# Reading a minibinder's interface with a DinB-like protein

Our starting design is a 69-residue minibinder that lays its first helix against a DinB-like domain-containing protein from Paenibacillus.

Target sequence: MSYAAVGPIWRVVRDRFQKMVQGLTEEELRLAMTTESSSIGHMIRHNAEVEYMFAEWFFGATVPEGTEYIASGQGGAKNEHALTLQELIAFSAAADAFLTEAMKQLSDDAWDTIVESKIGPSSPREALGRAIYHTGLHAGQIGLIRKHAPQPSSAQIIH

Starting binder: MPEFDSVDEAFIYIQYKVDEGDRESAQEAFEELMDEYGSNEEVIEAVDNYLYNGDMDALEFLIDYFRSR

The two are predicted to dock like this:
């Protein structure tokens, strides 16, 4: 009923996502379908930021002080301190761990109790479904970009 | 409408709503930001470019605009 019942589902999805992230190259982080659209690196960072917010919005956690988001004053969406692949792998893993621990701490009764969250009323169980969907969405987008994005020498590079 | 603790939280929410296919909620969040912090024609155009074209340069402009307010 609680985390024991749904945690294995999250692990299957999220472990596959993390393995895909670990298999990227530094060059691939900058790939995007167009010069205006989101890069692979941005998608991975954004997904991690959503995981931190879900822990807070639905699972009763408080995001650690000093966690830096895309909008945290480091140059906006393109962040002039762009993470290296190793830093991005670590940030993504930390977000997963933070959300997973919040899920483990949630009482069994709370999993199906409606939370009046900032993104609307939802139970934590429904919210986990949203997190799974969002992870799969970005995994799919990354897969398409890897296969079909113009190469850096024939397309504008996202830095 | 949600009350956000920071511009960062608001923009994570907005991006998530766009990912979810919920442009209406994202639009409403932008309208609340504009009501609270002000707007102009350039801001309104950037909101449309991001919401309907996925323009990340527009999103970067918006983040910088609202953070400076």
């Amino acid at each position: 009923m609680s985390y024991a019942a749904v945690g294995p589902i999250w692990r299957v999805v999220r472990d596959r996502f993390q393995k895909m992230v670990q298999g990227l190259t530094e060059e691939e982080l900058r790939l995007a379908m167009t010069t205006e659209s989101s890069s692979i690196g941005h998608m991975i960072r954004h997904n991690a930021e959503v995981e931190y917010m879900f822990a807070e919005w639905f699972f009763g956690a408080t995001v650690p002080e000093g966690t830096e988001y895309i909008a945290s004053g480091q140059g906006g969406a393109k962040n002039e301190h762009a993470l290296t692949l190793q830093e991005l792998i670590a940030f993504s893993a930390a977000a997963d761990a933070f959300l997973t621990e919040a899920m483990k701490q949630l009482s069994d009764d709370a999993w199906d109790t409606i939370v009046e969250s900032k993104i609307g009323p939802s139970s934590p169980r429904e919210a986990l479904g949203r997190a799974i969907y969002h992870t799969g969405l970005h995994a799919g987008q990354i897969g398409l970009i890897r296969k079909h994005a113009p190469q850096p020498s024939s397309a504008q590079i996202i830095h | 409408m949600p009350e956000f603790d920071s511009v960062d939280e608001a923009f994570i929410y907005i991006q998530y709503k766009v990912d979810e296919g919920d442009r209406e909620s994202a639009q409403e969040a932008f309208e609340e930001l504009m009501d609270e912090y002000g707007s102009n024609e350039e801001v309104i155009e950037a909101v449309d470019n991001y919401l309907y074209n996925g323009d990340m340069d527009a999103l970067e402009f918006l983040i910088d605009y609202f953070r400076s307010r």

Along helix 1, binder Ile12, Tyr13 and Tyr16 cover a largely nonpolar surface that includes target Val50, Met53, Phe54, Trp57 and Ile119. Binder Gln15 and Asp19 meet a cluster of target histidines, while helix 4 and the loops add further contacts.

All structures and binding effects here are computed, and only experiments could confirm them. Each design makes substitutions in the best binder so far, called the reference.

## 1. p.Ile12Tyr + p.Ile63Val

What happens if we enlarge a side chain in helix 1 and shorten one in helix 4? The pair is predicted to diminish binding sharply. Binder Tyr12 keeps target Glu49 and Met53 but loses Val50 and Tyr69, while Val63 leaves target Ala71 and only grazes Gly73 and Gln74. Poorer packing is a likely cause, though either substitution could be responsible.

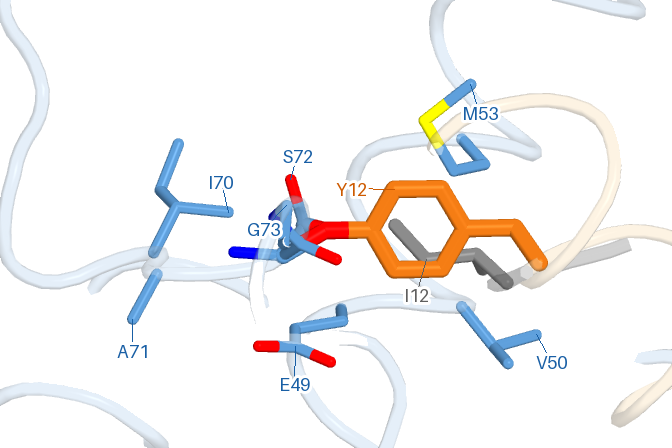
The p.Ile12Tyr site, with the old side chain gray, the new one orange, and target residues including Glu49, Val50 and Met53 blue. Here and below, any dashes link polar atoms that lie close in one sampled model; the text counts only contacts that most of the models share.

## 2. p.Asp19Gln + p.Asp64Gln

Can neutral amides replace these acids in helices 1 and 4? The modelled interaction gets much weaker, and the binder cannot be placed reliably. In the reference, binder Asp19 hydrogen-bonds to target His46, His134 and His138, whereas binder Asp64 has no lasting partner. Suspicion therefore falls on position 19, although the pair cannot prove it.

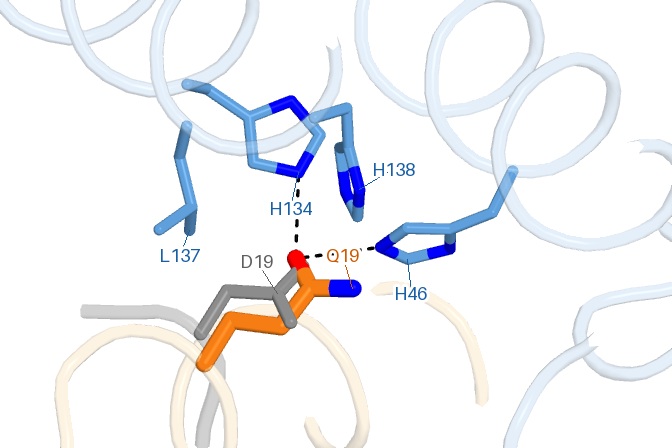
The p.Asp19Gln site with target His46, His134, Leu137 and His138.

## 3. p.Asp5Lys

What does reversing a charge in the opening loop do? It is predicted to boost binding, and this design becomes the reference. Binder Asp5 forms a salt bridge with target Lys118 but sits near the negative Glu56. Lysine gives up that bridge and pairs with target Glu56, plausibly turning repulsion into attraction. Nearby, binder Glu9 loses its own bridge to target Lys118 and gains packing against Trp57.

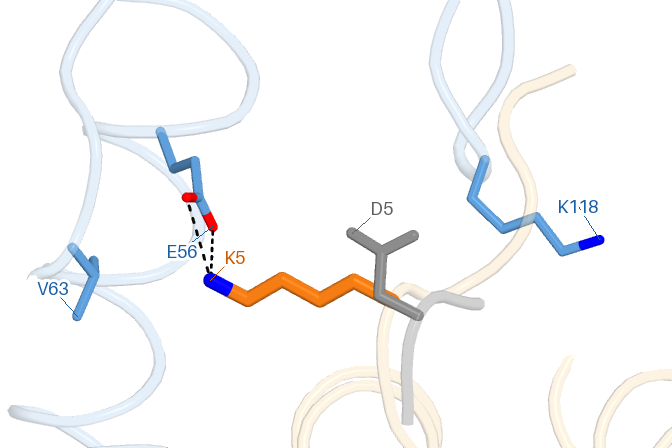
The p.Asp5Lys site with target Glu56, Val63 and Lys118.

## 4. p.Pro2Leu

Does exchanging a rigid proline for leucine in the same loop matter? Predicted binding is essentially unchanged, so the reference stays. Either residue merely brushes target Lys118. Binder Met1 and Glu32 lose their contacts with that lysine, apparently at little cost.

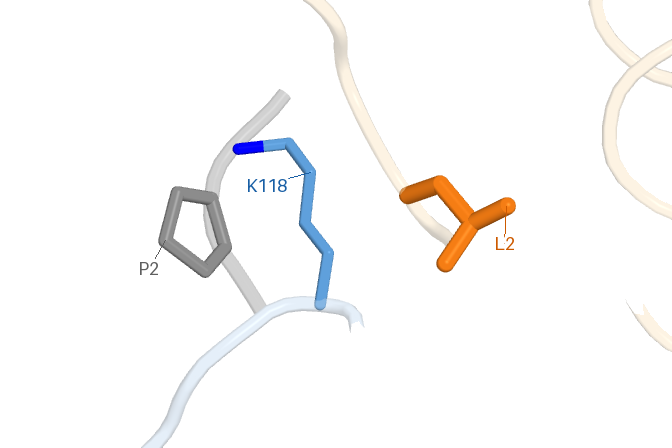
The p.Pro2Leu site near target Lys118, with the old binder overlaid on the new pose.

## 5. p.Met1Ser + p.Gln15Lys

How about a smaller first residue together with a positive charge in helix 1? This is computed to be highly unfavorable, leaving no dependable binding geometry. In the reference, binder Met1 rests against target Ser117 and Lys118, and binder Gln15 hydrogen-bonds to target His42 while touching His46. Lysine may suit those histidines poorly, but its effect is not isolated.

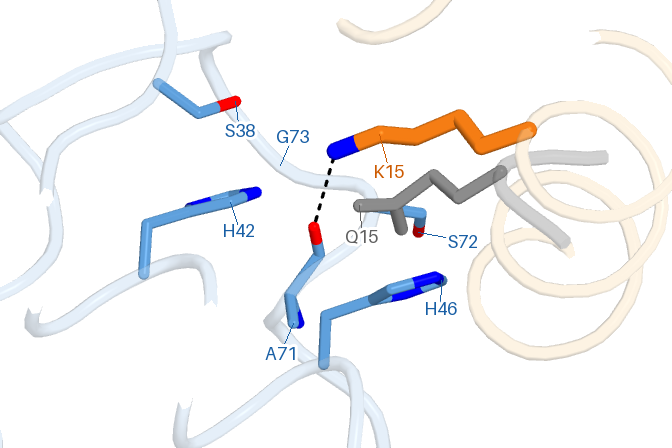
The p.Gln15Lys site with target Ser38, His42 and His46.

## 6. p.Ile12Ala

Is a methyl group enough at this helix 1 position? Alanine is predicted to destabilize the complex severely. In the current reference, binder Ile12 reaches target Glu49, Val50, Met53 and Ile70, while alanine retains only Met53. The short side chain probably leaves this surface poorly covered.

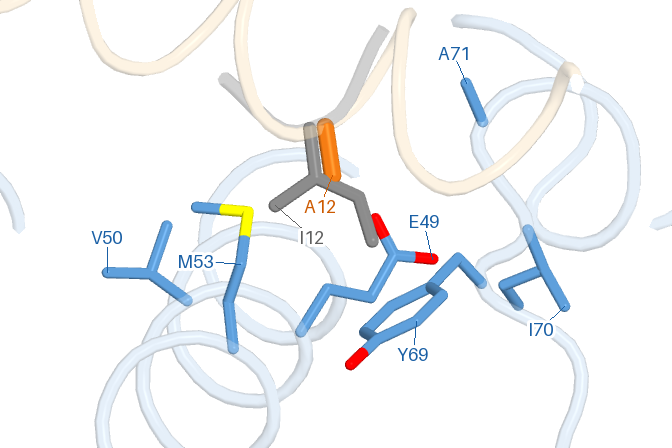
The p.Ile12Ala site with target Glu49, Val50, Met53 and Ile70.

## 7. p.Tyr13Phe + p.Asp55Asn

What follows from removing a hydroxyl in helix 1 and a charge just before helix 4? The modelled interaction gets stronger, and both substitutions enter the reference. Binder Phe13 keeps tyrosine's contacts with target Trp57, Lys118 and Ile119, and binder Asn55 still lies against target Glu36.

These unchanged partners do not explain the gain. Phenylalanine might suit its greasy neighbors better, or asparagine might ease repulsion from the glutamate, but neither can claim the credit alone.

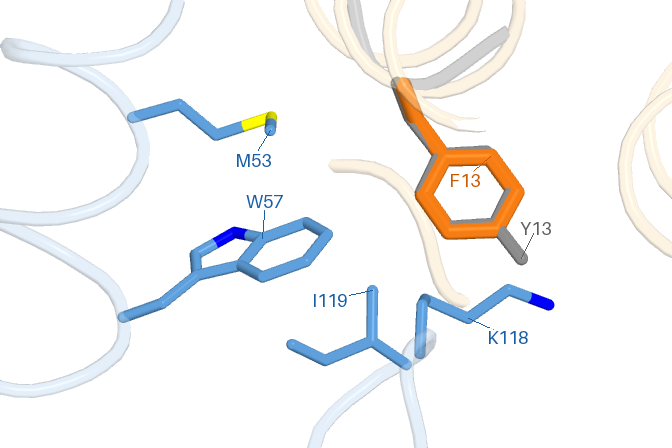
The p.Tyr13Phe site with target Met53, Trp57, Lys118 and Ile119.

## 8. p.Gln15Glu

Can an acid stand in for an amide of similar shape in helix 1? The substitution is predicted to diminish binding greatly. Binder Glu15 preserves the hydrogen bond to target His42 but no longer lies against His46. That seems a small change for so large an effect, so the cost of partly burying a charge may contribute.

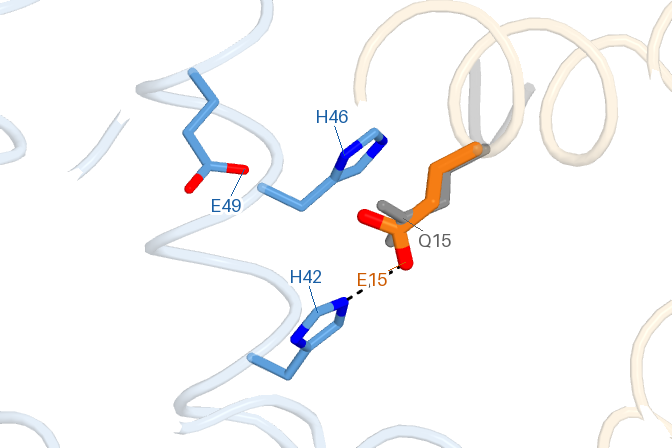
The p.Gln15Glu site with target His42, His46 and Glu49.

## 9. p.Phe4Glu

Suppose an aromatic ring in the opening loop becomes an acid: what then? The result is computed to be strongly unfavorable. Binder Phe4 leans on target Lys118, whereas glutamate finds no stable partner despite its complementary charge. Binder Glu9 also loses its hydrogen bond and packing with target Trp57, suggesting that the ring helps organize this end of the interface.

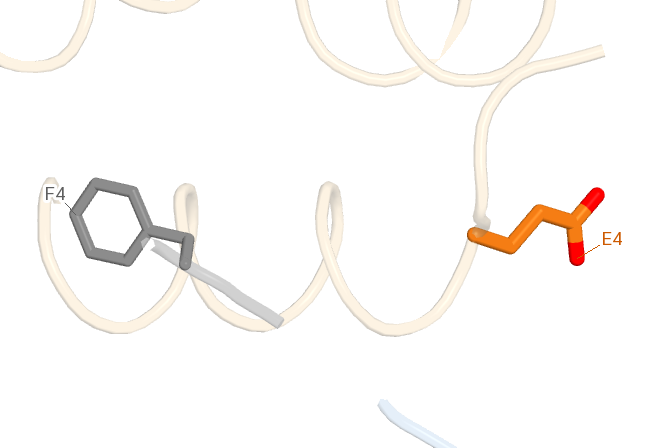
The p.Phe4Glu site, with the old binder overlaid on the new pose.

## 10. p.Ile12Tyr

How does this helix 1 tyrosine fare without a companion substitution? It is predicted to destabilize the complex markedly. Binder Tyr12 touches target Glu49, Met53 and Ile70 but again loses Val50 and Tyr69. The hydrogen bond from binder Gln15 to target His42 also disappears. The ring seems too bulky to sit as isoleucine does.

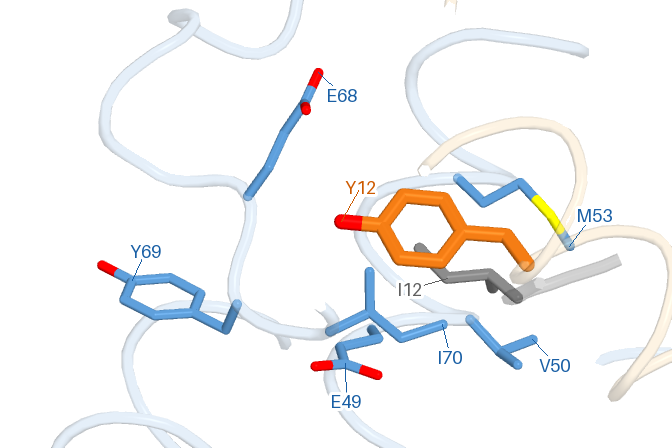
The p.Ile12Tyr site with target Glu49, Val50, Met53, Tyr69 and Ile70.

## 11. p.Asp8Ser + p.Gln15Glu

What if helix 1 loses one acid and gains another? The modelled interaction gets far weaker. Binder Ser8 lacks aspartate's contact with target Tyr69, and binder Glu15 hydrogen-bonds to target His134 in place of His42. Since p.Gln15Glu is damaging alone, it could account for this result.

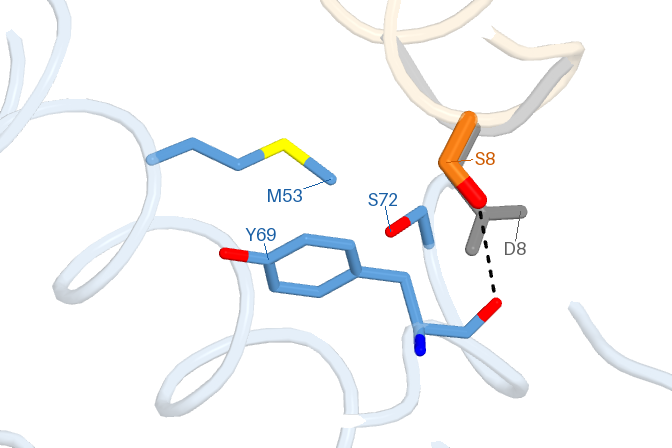
The p.Asp8Ser site with target Met53, Tyr69 and Ser72, the old binder overlaid on the new pose.

## 12. p.Asp8Ser + p.Asp57Asn

And if that serine comes with an amide in helix 4? Predicted binding holds about level, and neither substitution is kept. Binder Ser8 now maintains the contact with target Tyr69, while binder residue 57 only skims target Glu36 in either form. This strengthens the case against Glu15 in the previous design.

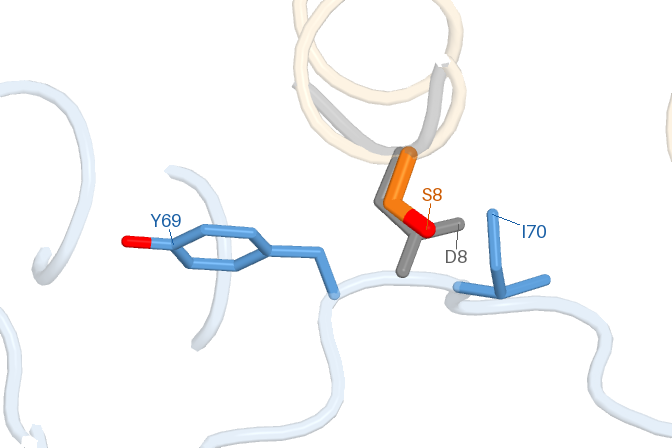
The p.Asp8Ser site with target Tyr69 and Ile70.

## 13. p.Asp8Glu + p.Asp19Lys

What comes of lengthening one helix 1 acid and reversing the charge of another? Together they are predicted to diminish binding drastically, and no trustworthy arrangement emerges. Lysine cannot accept hydrogen bonds as binder Asp19 can among the target histidines, which is a plausible explanation. An effect of binder Glu8, replacing a residue that touches target Tyr69, cannot be excluded.

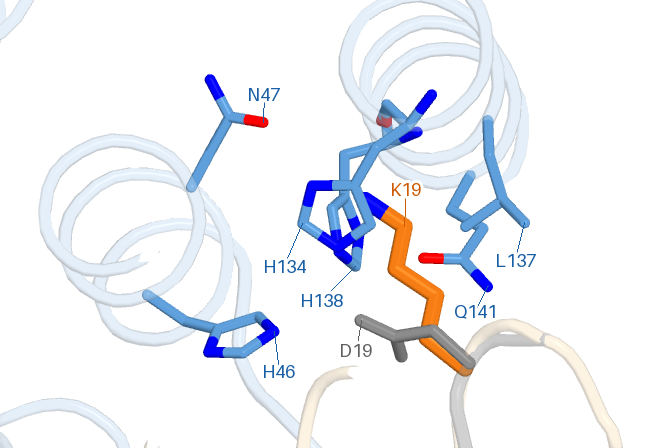
The p.Asp19Lys site with target His46, His134 and His138, the variant overlaid on the earlier pose.

## 14. p.Glu60Ser

Would a small polar residue change what helix 4 contributes? The substitution is computed to be roughly neutral and is not carried forward. Binder Glu60 hardly reaches target Lys78, while serine settles against target Gly76 and Ala77. Binder Tyr16 also gains a hydrogen bond to target Arg130, so added contacts need not mean stronger predicted binding.

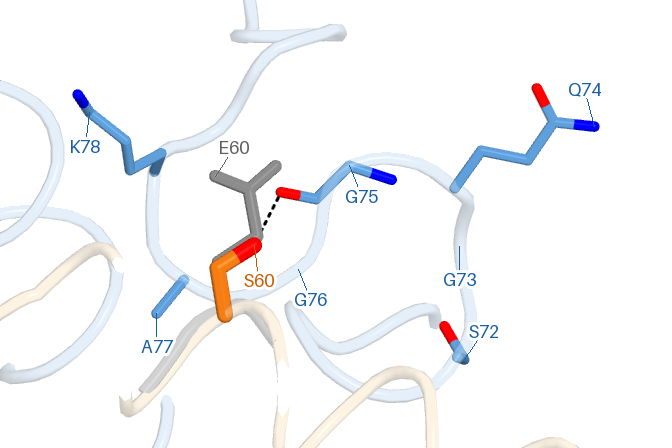
The p.Glu60Ser site with target Gly76, Ala77 and Lys78.

## 15. p.Lys5Glu + p.Phe13Lys

What should we expect from an acid in the opening loop and a lysine in helix 1? They are predicted to destabilize the complex greatly, and the binder shifts position. Binder residue 5 loses its salt bridge to target Glu56. Binder Lys13 abandons target Trp57 and only grazes Lys118 and Ile119. Lost charge pairing and lost aromatic packing may both matter.

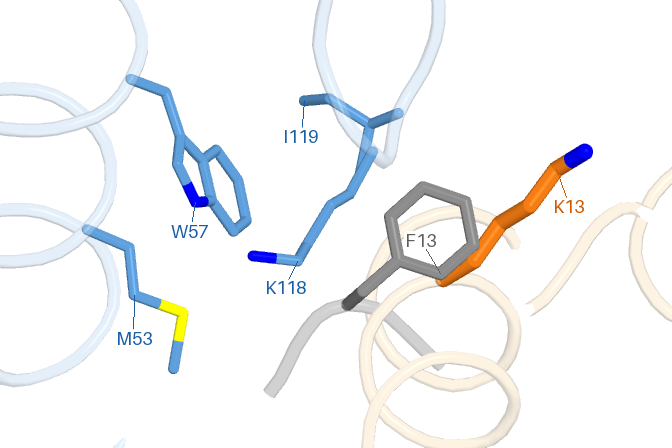
The p.Phe13Lys site with target Met53, Trp57, Lys118 and Ile119.

## 16. p.Phe4Asp + p.Asp57Glu

How does a short acid in the opening loop combine with a longer one in helix 4? The modelled interaction gets weaker. Binder Asp4 loses the ring's contact with target Lys118, and binder Glu57 has no steady partner. Target Trp57 loses contacts with binder Glu9 and Phe13, and the bridge from binder Glu20 to target Arg130 breaks. The resemblance to design 9 points tentatively to position 4.

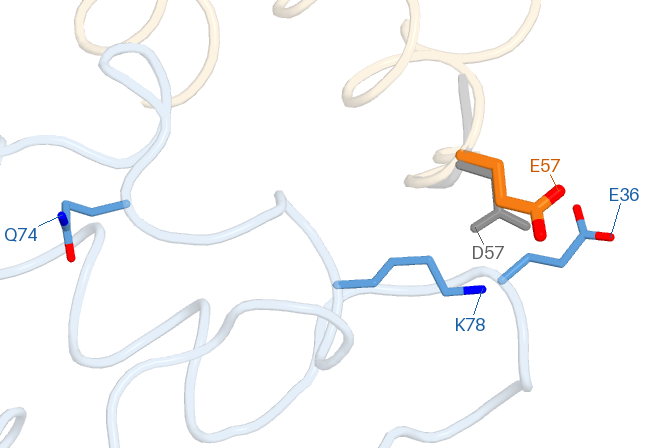
The p.Asp57Glu site with target Glu36, Gln74 and Lys78.

## 17. p.Ile63Leu

Does moving a side chain's branch point in helix 4 make a difference? Computed binding scarcely moves, and the reference stands. Binder Ile63 lightly touches target Ile70 and Ala71, and leucine is just as loosely associated with target Ser72. Such marginal contact probably places few demands on shape.

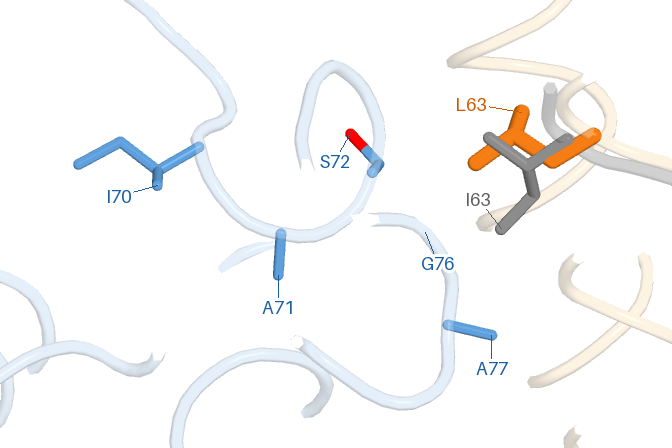
The p.Ile63Leu site with target Ile70, Ala71 and Ser72.

## 18. p.Asp57Thr

What about threonine in place of this helix 4 acid? The modelled interaction stays about as strong, so aspartate remains. Binder Asp57 makes only glancing contact with target Glu36 and Lys78, and threonine makes none that persists. As in design 12, the charge appears dispensable.

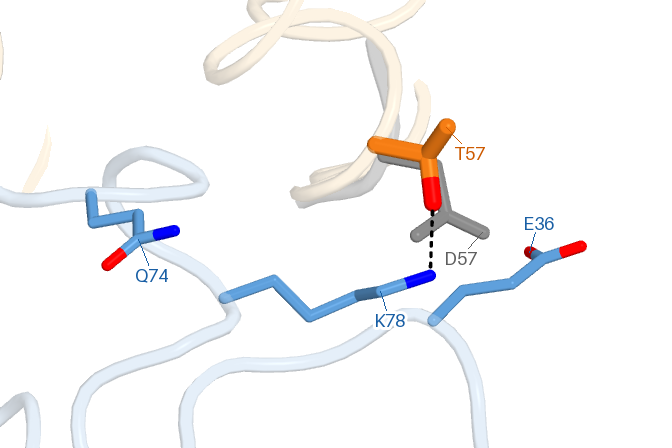
The p.Asp57Thr site with target Glu36, Gln74 and Lys78.

## 19. p.Ile12Val + p.Arg67Lys

How does the interface respond to somewhat smaller side chains in helices 1 and 4? Predicted stability is much the same, and the pair is not adopted. Binder Val12 retains target Glu49, Val50, Met53 and Tyr69, while binder residue 67 stays at the fringe. Valine's branched shape seems to preserve a fit that alanine and tyrosine lose.

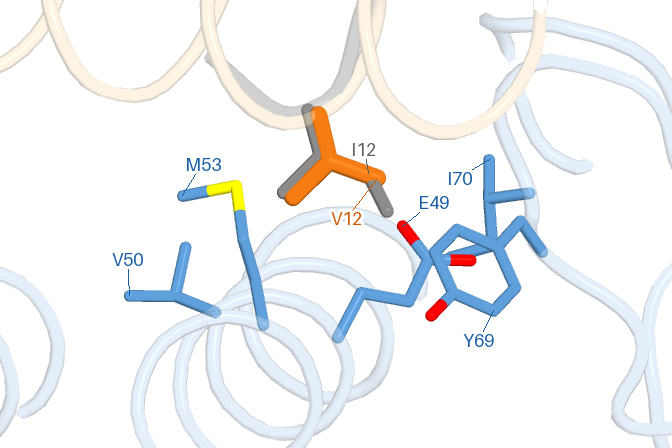
The p.Ile12Val site with target Glu49, Val50, Met53 and Tyr69.

## What does this target want from a binder?

The best binder is design 7, which carries p.Asp5Lys + p.Tyr13Phe + p.Asp55Asn. It is predicted to bind far better than the start, with a confidently modelled interface.

Final binder: MPEFKSVDEAFIFIQYKVDEGDRESAQEAFEELMDEYGSNEEVIEAVDNYLYNGNMDALEFLIDYFRSR

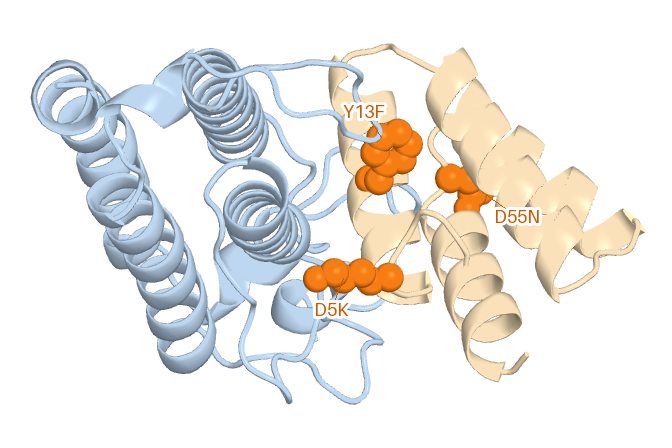
The final complex, with the target pale blue, the binder pale orange, and side chains that differ from the start as orange spheres.

The predictions favor an interface carried by binder helix 1. Position 12 calls for a branched nonpolar residue, isoleucine or valine, against target Val50 and Met53. Position 13 appears to want an aromatic ring beside target Trp57 and Ile119. Facing the target histidines, the favored binder residues are neutral Gln15 and acidic Asp19, though the evidence for Asp19 comes from paired substitutions. Binder Tyr16, Glu20 and Met56 also make contacts, but their alternatives are untested.

In the binder's opening loop, the predictions favor Phe4 against target Lys118 and a positive residue 5 opposite target Glu56. Neutral binder Asn55 may help beside target Glu36, while binder positions 8, 57, 60, 63 and 67 tolerate some variation.

The changes to avoid in the binder, by these predictions, are a tiny or bulky residue at 12, a charge at 15 and an acid at 4, and probably also lysine at 13 or the loss of aspartate at 19.